Designing a minibinder against a single-stranded DNA-binding protein

The chemical problem at this site is to cover a scattered set of apolar side chains while satisfying the backbone groups and charges among them, since any polar group stripped of water needs a new partner. The target is a single-stranded DNA-binding protein from Neisseriaceae, possibly just one domain of it, and the binder is a 65-residue minibinder with four strands and a helix. All structures here are computed, as is every judgment of whether a change helps, hurts or preserves binding; nothing is measured.

The target sequence is MIDGVLSGKLLLPPKTMYTVRGTEYVIAKMTVYGYANSNLQVENLDGDIIAFDRAVCAELKNKKQGDVFSILGTITPILKKKPSTGQELPLTLYITARKLYDGYVTDQARGKGKIFQVLGC

The starting binder, our first parent, is STAYFFFYNRRGQLAMVIVVRNGRAILIWLRDGRVERQYRRVSRRTLRRILRRGRDFFRRHIASQ

Structure prediction before any mutation:
Amino acid sequence: MIDGVLSGKLLLPPKTMYTVRGTEYVIAKMTVYGYANSNLQVENLDGDIIAFDRAVCAELKNKKQGDVFSILGTITPILKKKPSTGQELPLTLYITARKLYDGYVTDQARGKGKIFQVLGC
Amino acid sequence: STAYFFFYNRRGQLAMVIVVRNGRAILIWLRDGRVERQYRRVSRRTLRRILRRGRDFFRRHIASQ
């Protein structure tokens, strides 16, 4: 796992969840954007987001399907294969969100609105 | 086509790169600026280009604000 910043689009409305002890957390699915040369949004990876921090949960709950935003968090790539065939399944990123930003963190040259911030530990 | 996903640690060093080419993933993990692990190997020349692109991306889009 690593700490990092990524950008993407919310695929479904966020879902509020509760632990058995009643502690709130929020889950969401996003498509994570990559670059193809100088172009943004050419390839996508599935991202599964979880948030525990109260402020992050509140921000995430306010996102709507189709919203573009960025996440600082812990990122874990998940590589799985079908047990029966060994066929590689599409890569998924598990993301524990620690901070959200509006817009993309990548290419500002296109004027798409953007937050450049830093890096995790 | 080829897509790149760059991840940086707190010090702004490249920590992981994901490259998706024709639906297949290449993963590169780095520690202290050096490659620690790879999933699906590439040539040394290709690896150098990928890492240079990721380091240049940080300077252009992240460090410069």

The first mutant changes I to L at position 18, V to A at 20, R to K at 40 and F to I at 57. Binder I18 rests on target L45 and L91, V20 grazes E43 and L45, R40 forms a salt bridge with E88, and F57 lies against Y35. Computed binding goes down. No reliable pose emerges, so these conservative-looking substitutions cannot be judged separately.

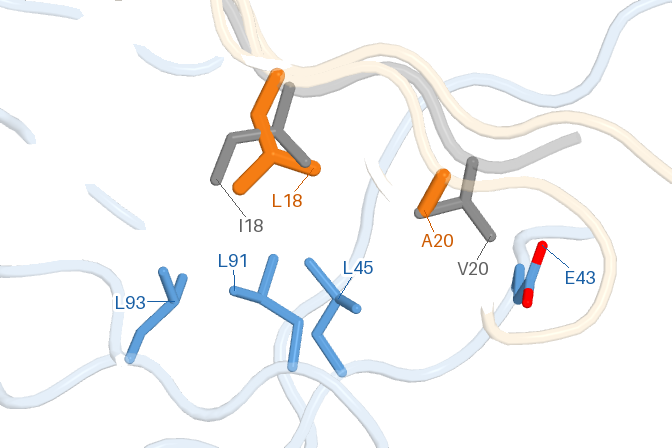
Binder I to L at 18 and V to A at 20 near target E43, L45, L91 and L93, with old side chains gray, new ones orange and target residues blue. Dashes in these pictures mark polar contacts in a single prediction; the text goes by what most predictions agree on, which may be fewer bonds.

Next comes L to N at position 27, where the binder's third strand meets target P77 and L79. The predicted effect is negative, and the placement becomes uncertain. Asparagine is close to leucine in size, but its amide probably finds no partner on this apolar patch.

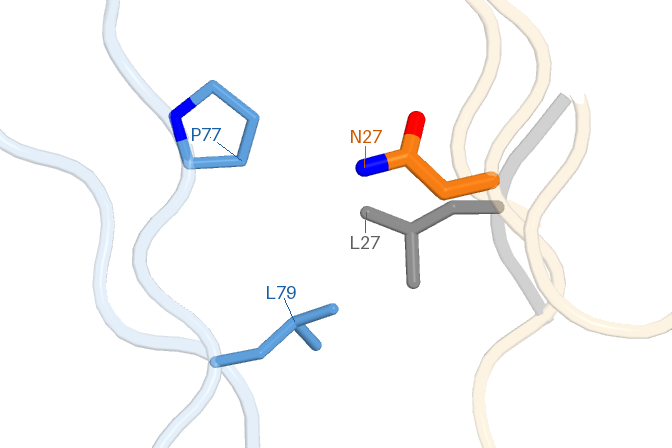
L to N at binder position 27, beside target P77 and L79.

Another mutant combines A to G at position 25, Y to L at 39, R to A at 40 and Q to S at 65. Binder A25 brushes target E88 and L91, Y39 lies on L79 and hydrogen-bonds to E88, R40 pairs with E88, and Q65 has no lasting contact. It is inferior by the score, with no dependable pose. Removing both polar partners of E88 is one plausible cause.

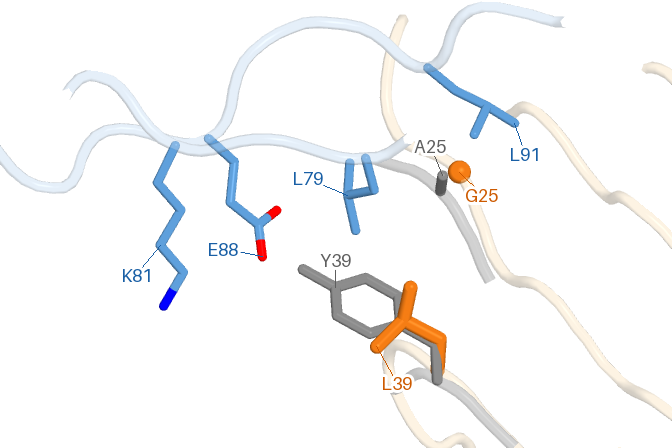
Binder Y to L at 39 and A to G at 25, with target L79, K81, E88 and L91.

Now take A to D at position 3, A to Y at 15, H to Q at 61 and I to V at 62. Binder A3 sits against target E43, A15 skims I2, and H61 and I62 meet F116, the histidine only lightly. The set is predicted to destabilize the complex severely, and its geometry is unresolved. An aspartate beside E43 could be repelled, though any of these substitutions may contribute.

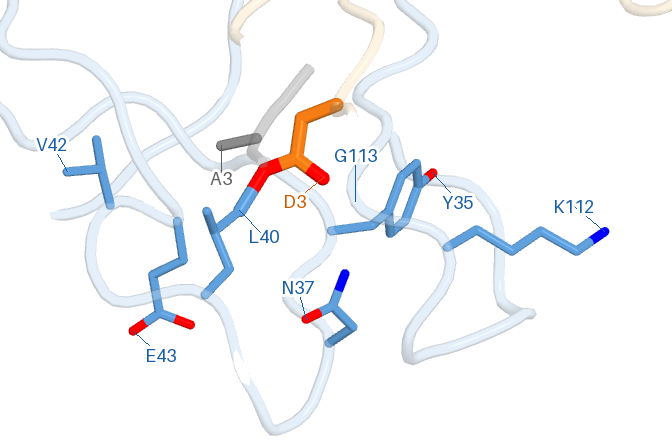
A to D at binder position 3, with target residues including Y35, V42 and E43.

The following mutant has Y to F at position 4, F to L at 5, A to Y at 15 and H to F at 61. Binder Y4 makes a backbone hydrogen bond with target Y35, F5 covers V32, Y33, G34 and L45, and A15 and H61 lightly touch I2 and F116, respectively. Computed binding falls steeply, leaving no trustworthy pose. Leucine may cover less than the ring did, but tyrosine at 15, shared with the previous mutant, is also suspect.

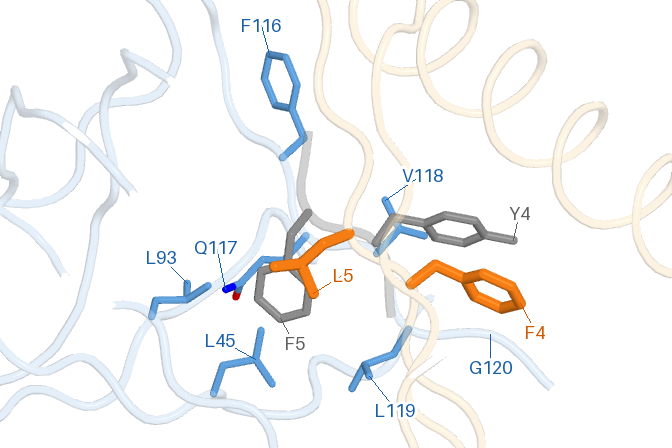
Binder F to L at 5 and Y to F at 4, with target residues including L45, L93 and F116.

Returning to the leucine over target P77 and L79, we change L to D at position 27. This mutant is predicted to bind far more weakly and has no settled pose. It fares worse than asparagine did, as expected if burying a charge here costs more than burying a neutral amide.

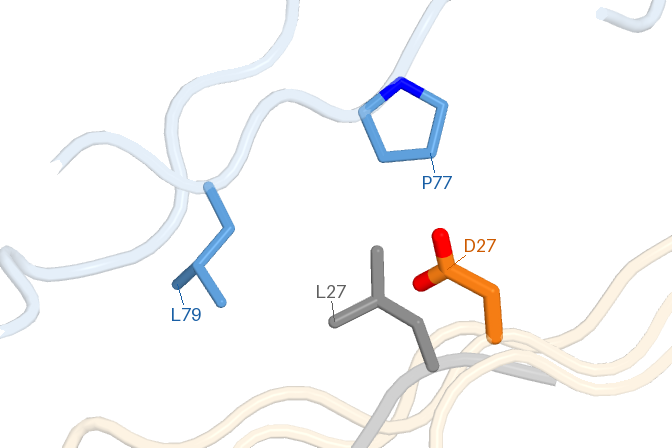
L to D at binder position 27, beside target P77 and L79.

In the binder's first strand, F to H at position 7 replaces a ring that contacts target I2, L6 and I75. The result is inferior by the score. The model cannot place it reliably; histidine presumably brings polar nitrogens into hydrocarbon surroundings while keeping much of the bulk.

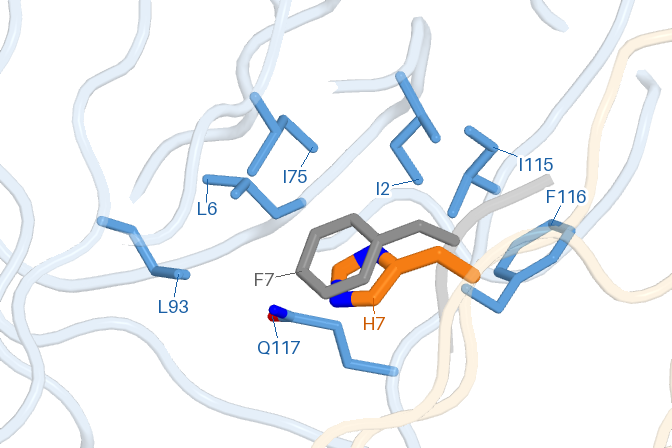
F to H at binder position 7, with target residues including I2, L6 and I75.

A broader mutant carries F to T at position 5, F to L at 7, R to V at 10 and R to K at 40. Binder F5 covers target V32 through G34 and L45, F7 meets I2, L6 and I75, R10 grazes L119, and R40 pairs with E88. The predicted effect is negative, without a credible pose. Threonine may leave the patch under position 5 uncovered, and leucine at 7 cannot be assessed in this company.

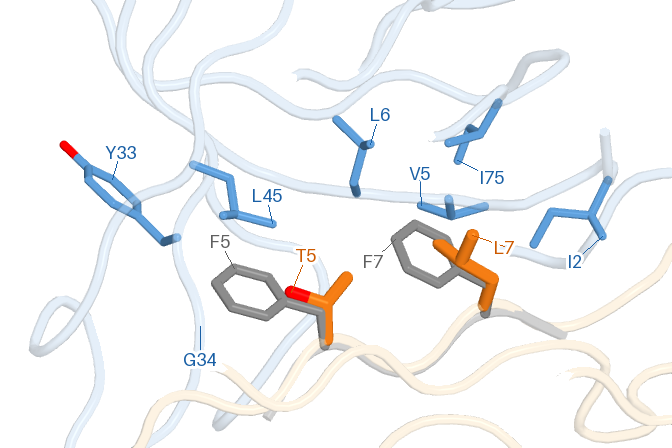
Binder F to T at 5 and F to L at 7, laid onto the parent's pose near target I2, L6, Y33 and L45.

Then comes F to V at position 7 alone, again replacing the ring against target I2, L6 and I75. Computed binding goes up sharply, and this becomes the parent. The binder shifts, with V7 now on target I2, G4 and L6. Binder Y8 gains a backbone hydrogen bond with target V5 and packs against F116, while binder F5 reaches E43. A compact, beta-branched side chain suits a strand and probably lets the backbones approach more closely than phenylalanine, histidine or leucine would.

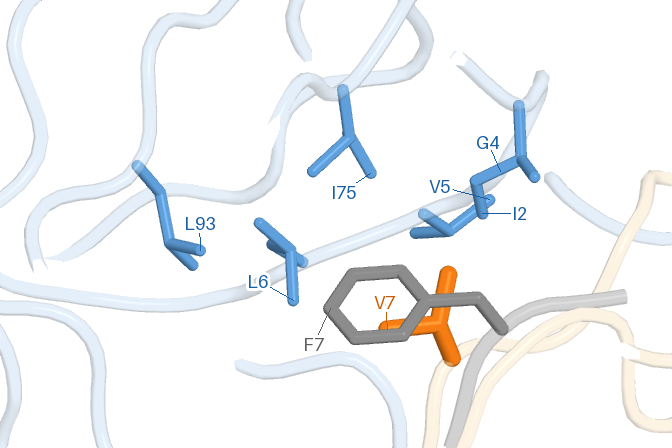
F to V at binder position 7, with target residues including I2, G4, V5 and L6.

Next door, F to Y at position 6 alters a binder ring that only skims target V5. Computed binding is essentially unchanged, and the parent stays. The tyrosine lies against target Y35, but an added contact evidently need not bring a net gain.

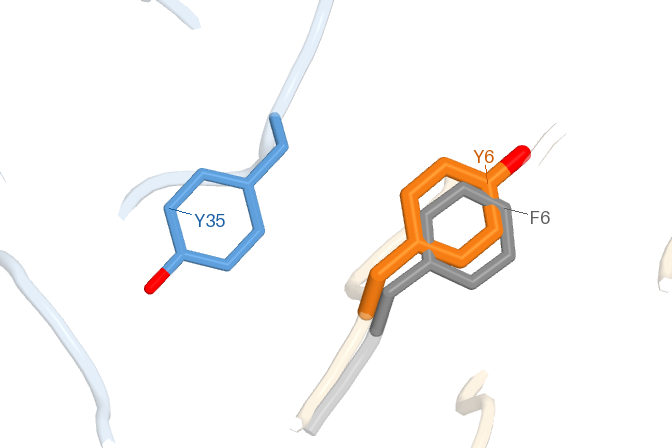
F to Y at binder position 6, beside target Y35.

The next set is Y to F at position 4, N to D at 9, R to I at 10 and R to H at 11. Binder Y4 bonds to the backbone of target Y35, N9 grazes D3, G4 and F116, and R11 grazes Q117 and V118. Binder R10 rests on L72 and Q117, hydrogen-bonds to the backbones of I115 and Q117, and sits near the like charge of K99. The mutant is predicted to bind much more weakly. Binder F4 now meets target L40, I10 keeps only L72, H11 loses contact, and D9 lies near target D3. Lost hydrogen bonds and neighboring acids may both matter, and binder V7, L27 and I62 also lose packing.

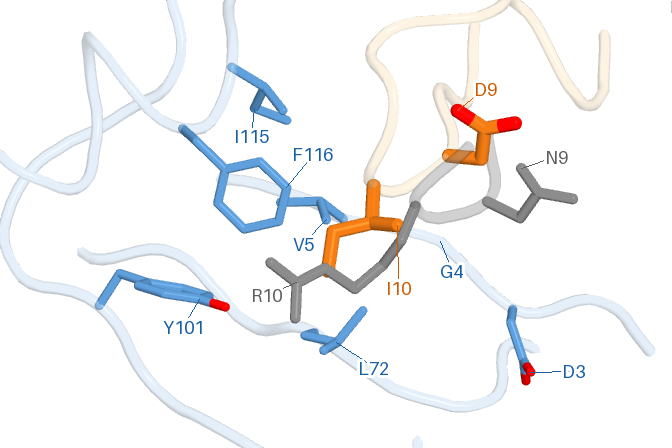
Binder R to I at 10 and N to D at 9, with target residues including D3, L72, I115 and F116.

On the binder's second strand, M to Y at position 16 replaces a side chain nestled among target I2, I75 and P77. The predicted effect is strongly negative, and no convincing pose remains. A rigid ring probably cannot follow the space that flexible methionine fills.

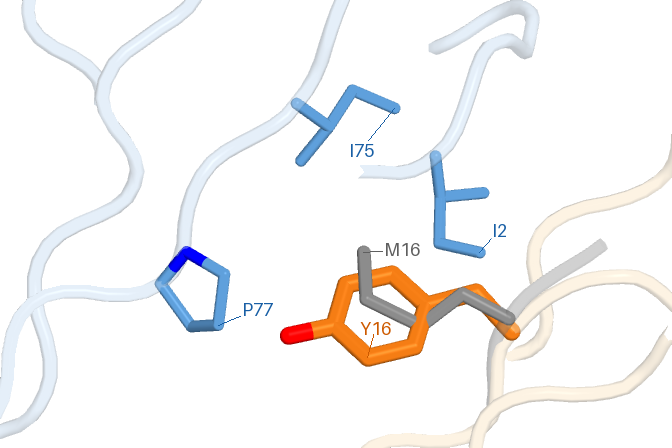
M to Y at binder position 16, among target I2, I75 and P77.

With Y to R at position 39, the binder exchanges a residue that lies on target L79 and hydrogen-bonds to E88. The mutant is level with the parent by the score and is not kept. Arginine holds on to L79, presumably through its aliphatic stem, but makes no salt bridge with E88. The tyrosine's hydrogen bond appears dispensable here, although binder R10 also moves away from target K99, which could mask a cost.

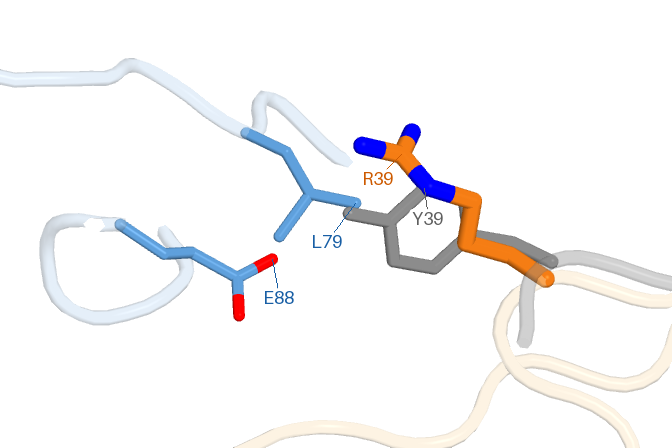
Y to R at binder position 39, beside target L79 and E88.

Consider F to W at position 5, F to I at 6, R to Q at 53 and H to S at 61. Binder F5 covers target V32 through G34, E43 and L45, R53 bonds to the backbone of N37, and F6 and H61 skim V5 and T106, respectively. Computed binding drops markedly. Yet W5 adds a hydrogen bond to the target's V32 backbone, I6 meets Y35, and S61 reaches T106 and R110. Meanwhile the N37 bond disappears, binder R10 releases I115, and binder I62 leaves V105 and F116. Those losses may outweigh the gains.

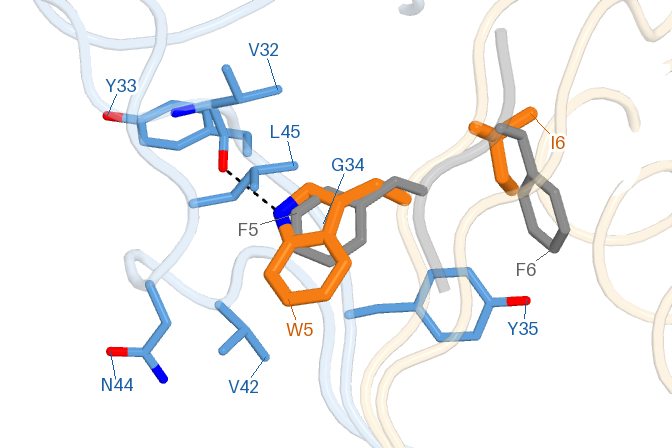
Binder F to W at 5 and F to I at 6, with target residues including V32, Y33, Y35 and L45.

Another combination is A to V at position 25, L to P at 27, I to S at 62 and Q to W at 65. Binder A25 brushes target L79, E88 and L91, L27 covers P77 and L79, I62 rests on V105 and F116, and Q65 touches A109 and bonds to the backbone of T106. This is predicted to destabilize the complex greatly, and the pose is undetermined. Proline within a strand could disrupt the binder's sheet, while serine gives up apolar bulk.

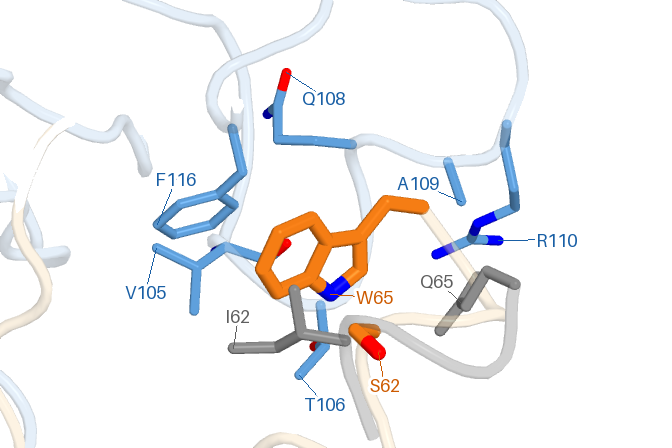
Binder Q to W at 65 and I to S at 62, laid onto the parent's pose near target V105, T106, A109 and F116.

We then change F to Y at position 5, R to E at 10, V to I at 20 and A to P at 25. Binder F5 covers the patch around target Y33, R10 contacts L72, I115 and Q117 close to K99, V20 has no stable contact, and A25 brushes L79, E88 and L91. The mutant is superior by the score and becomes the parent. Binder Y5 retains target V32 through G34 and L45, while E10 keeps L72 and the Q117 backbone bond but loses I115. Binder I20 reaches L45, and P25 settles on L91 as I18 leaves it. Relief of repulsion from K99 and fuller apolar coverage are both plausible, but no substitution is isolated.

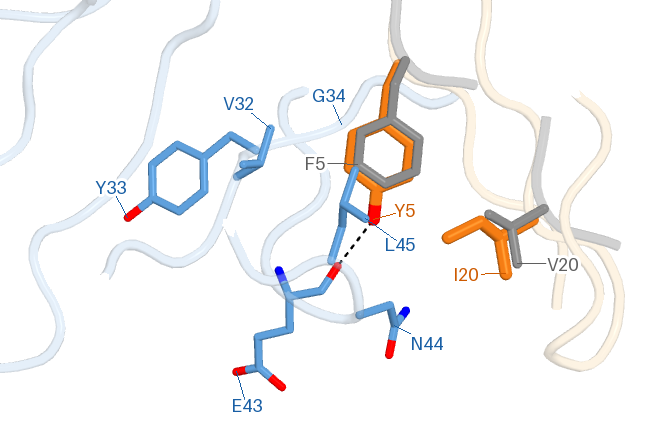
Binder F to Y at 5 and V to I at 20, with target residues including V32, Y33, G34 and L45.

On this parent come E to S at position 10, R to E at 40, F to V at 57 and I to V at 62. Binder E10 holds target L72 and Q117, R40 pairs with E88, F57 spans Y35, S38 and T106, and I62 meets V105 and F116. The predicted effect is large and negative. Binder S10, E40 and V62 have no persistent contacts, and V57 keeps only Y35. Shorter side chains and a reversed charge probably cost more than new packing elsewhere repays.

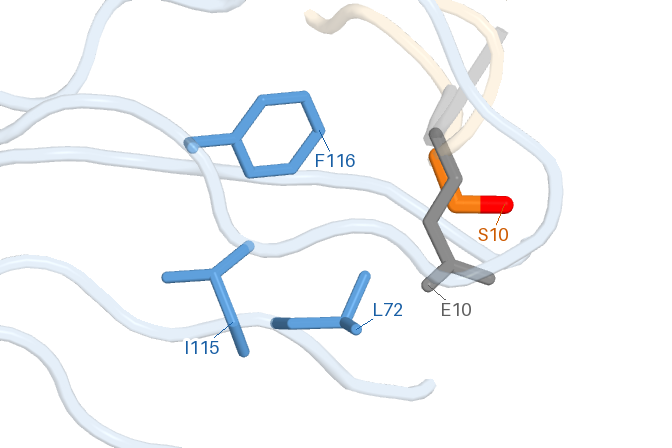
E to S at binder position 10, with target L72, I115 and F116.

A single substitution, A to L at position 15, enlarges a binder residue that grazes target I2 and D3. Computed binding goes down. Leucine does pack against I2, and binder I18 gains L45, but binder F6 loses Y35 and E10 loses its backbone bond with Q117. The extra bulk may nudge the binder out of position, which would also fit the two mutants carrying tyrosine here.

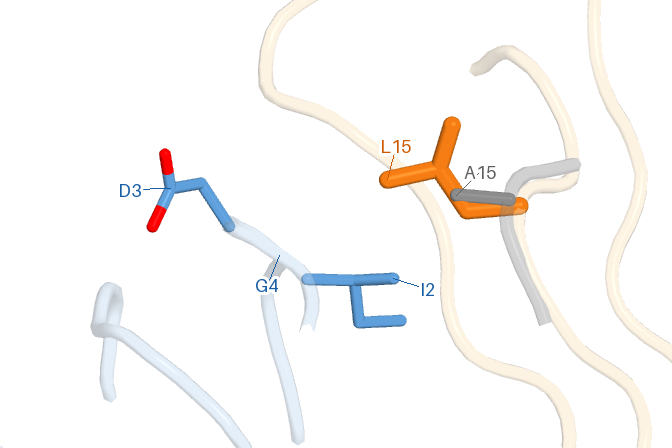
A to L at binder position 15, beside target I2, D3 and G4.

The best design overall carries F to V at position 7 plus the joint substitutions giving Y5, E10, I20 and P25. It is predicted to bind far more tightly than the start, with a confidently modelled interface.

Its sequence is STAYYFVYNERGQLAMVIVIRNGRPILIWLRDGRVERQYRRVSRRTLRRILRRGRDFFRRHIASQ

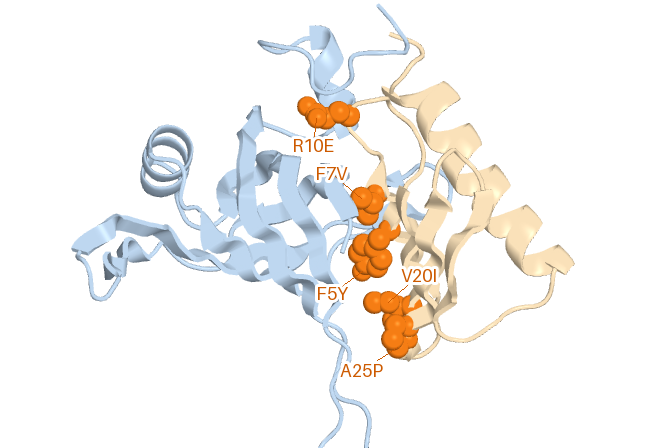
The whole final complex, with the target pale blue, the binder pale orange and side chains that differ from the start as orange spheres.

For this target, the predictions favor a first strand that hydrogen-bonds through its backbone, from binder positions 4 and 8 to target Y35 and V5, with a compact valine at 7 between them. Around that strand they favor a small residue at 15, flexible methionine at 16 and leucine at 27 over target P77 and L79. The support is less direct for phenylalanine or tyrosine at 5, glutamate at 10, apolar residues at 20 and 25, arginine at 40 facing target E88, and bulky hydrophobes at 57 and 62 against target Y35, V105 and F116. Position 6 tolerates tyrosine, and 39 tolerates arginine. The predictions argue against polar groups at 7 or 27, rings at 7 or 16, and added bulk at 15, where a new side-chain contact comes at the expense of a backbone bond.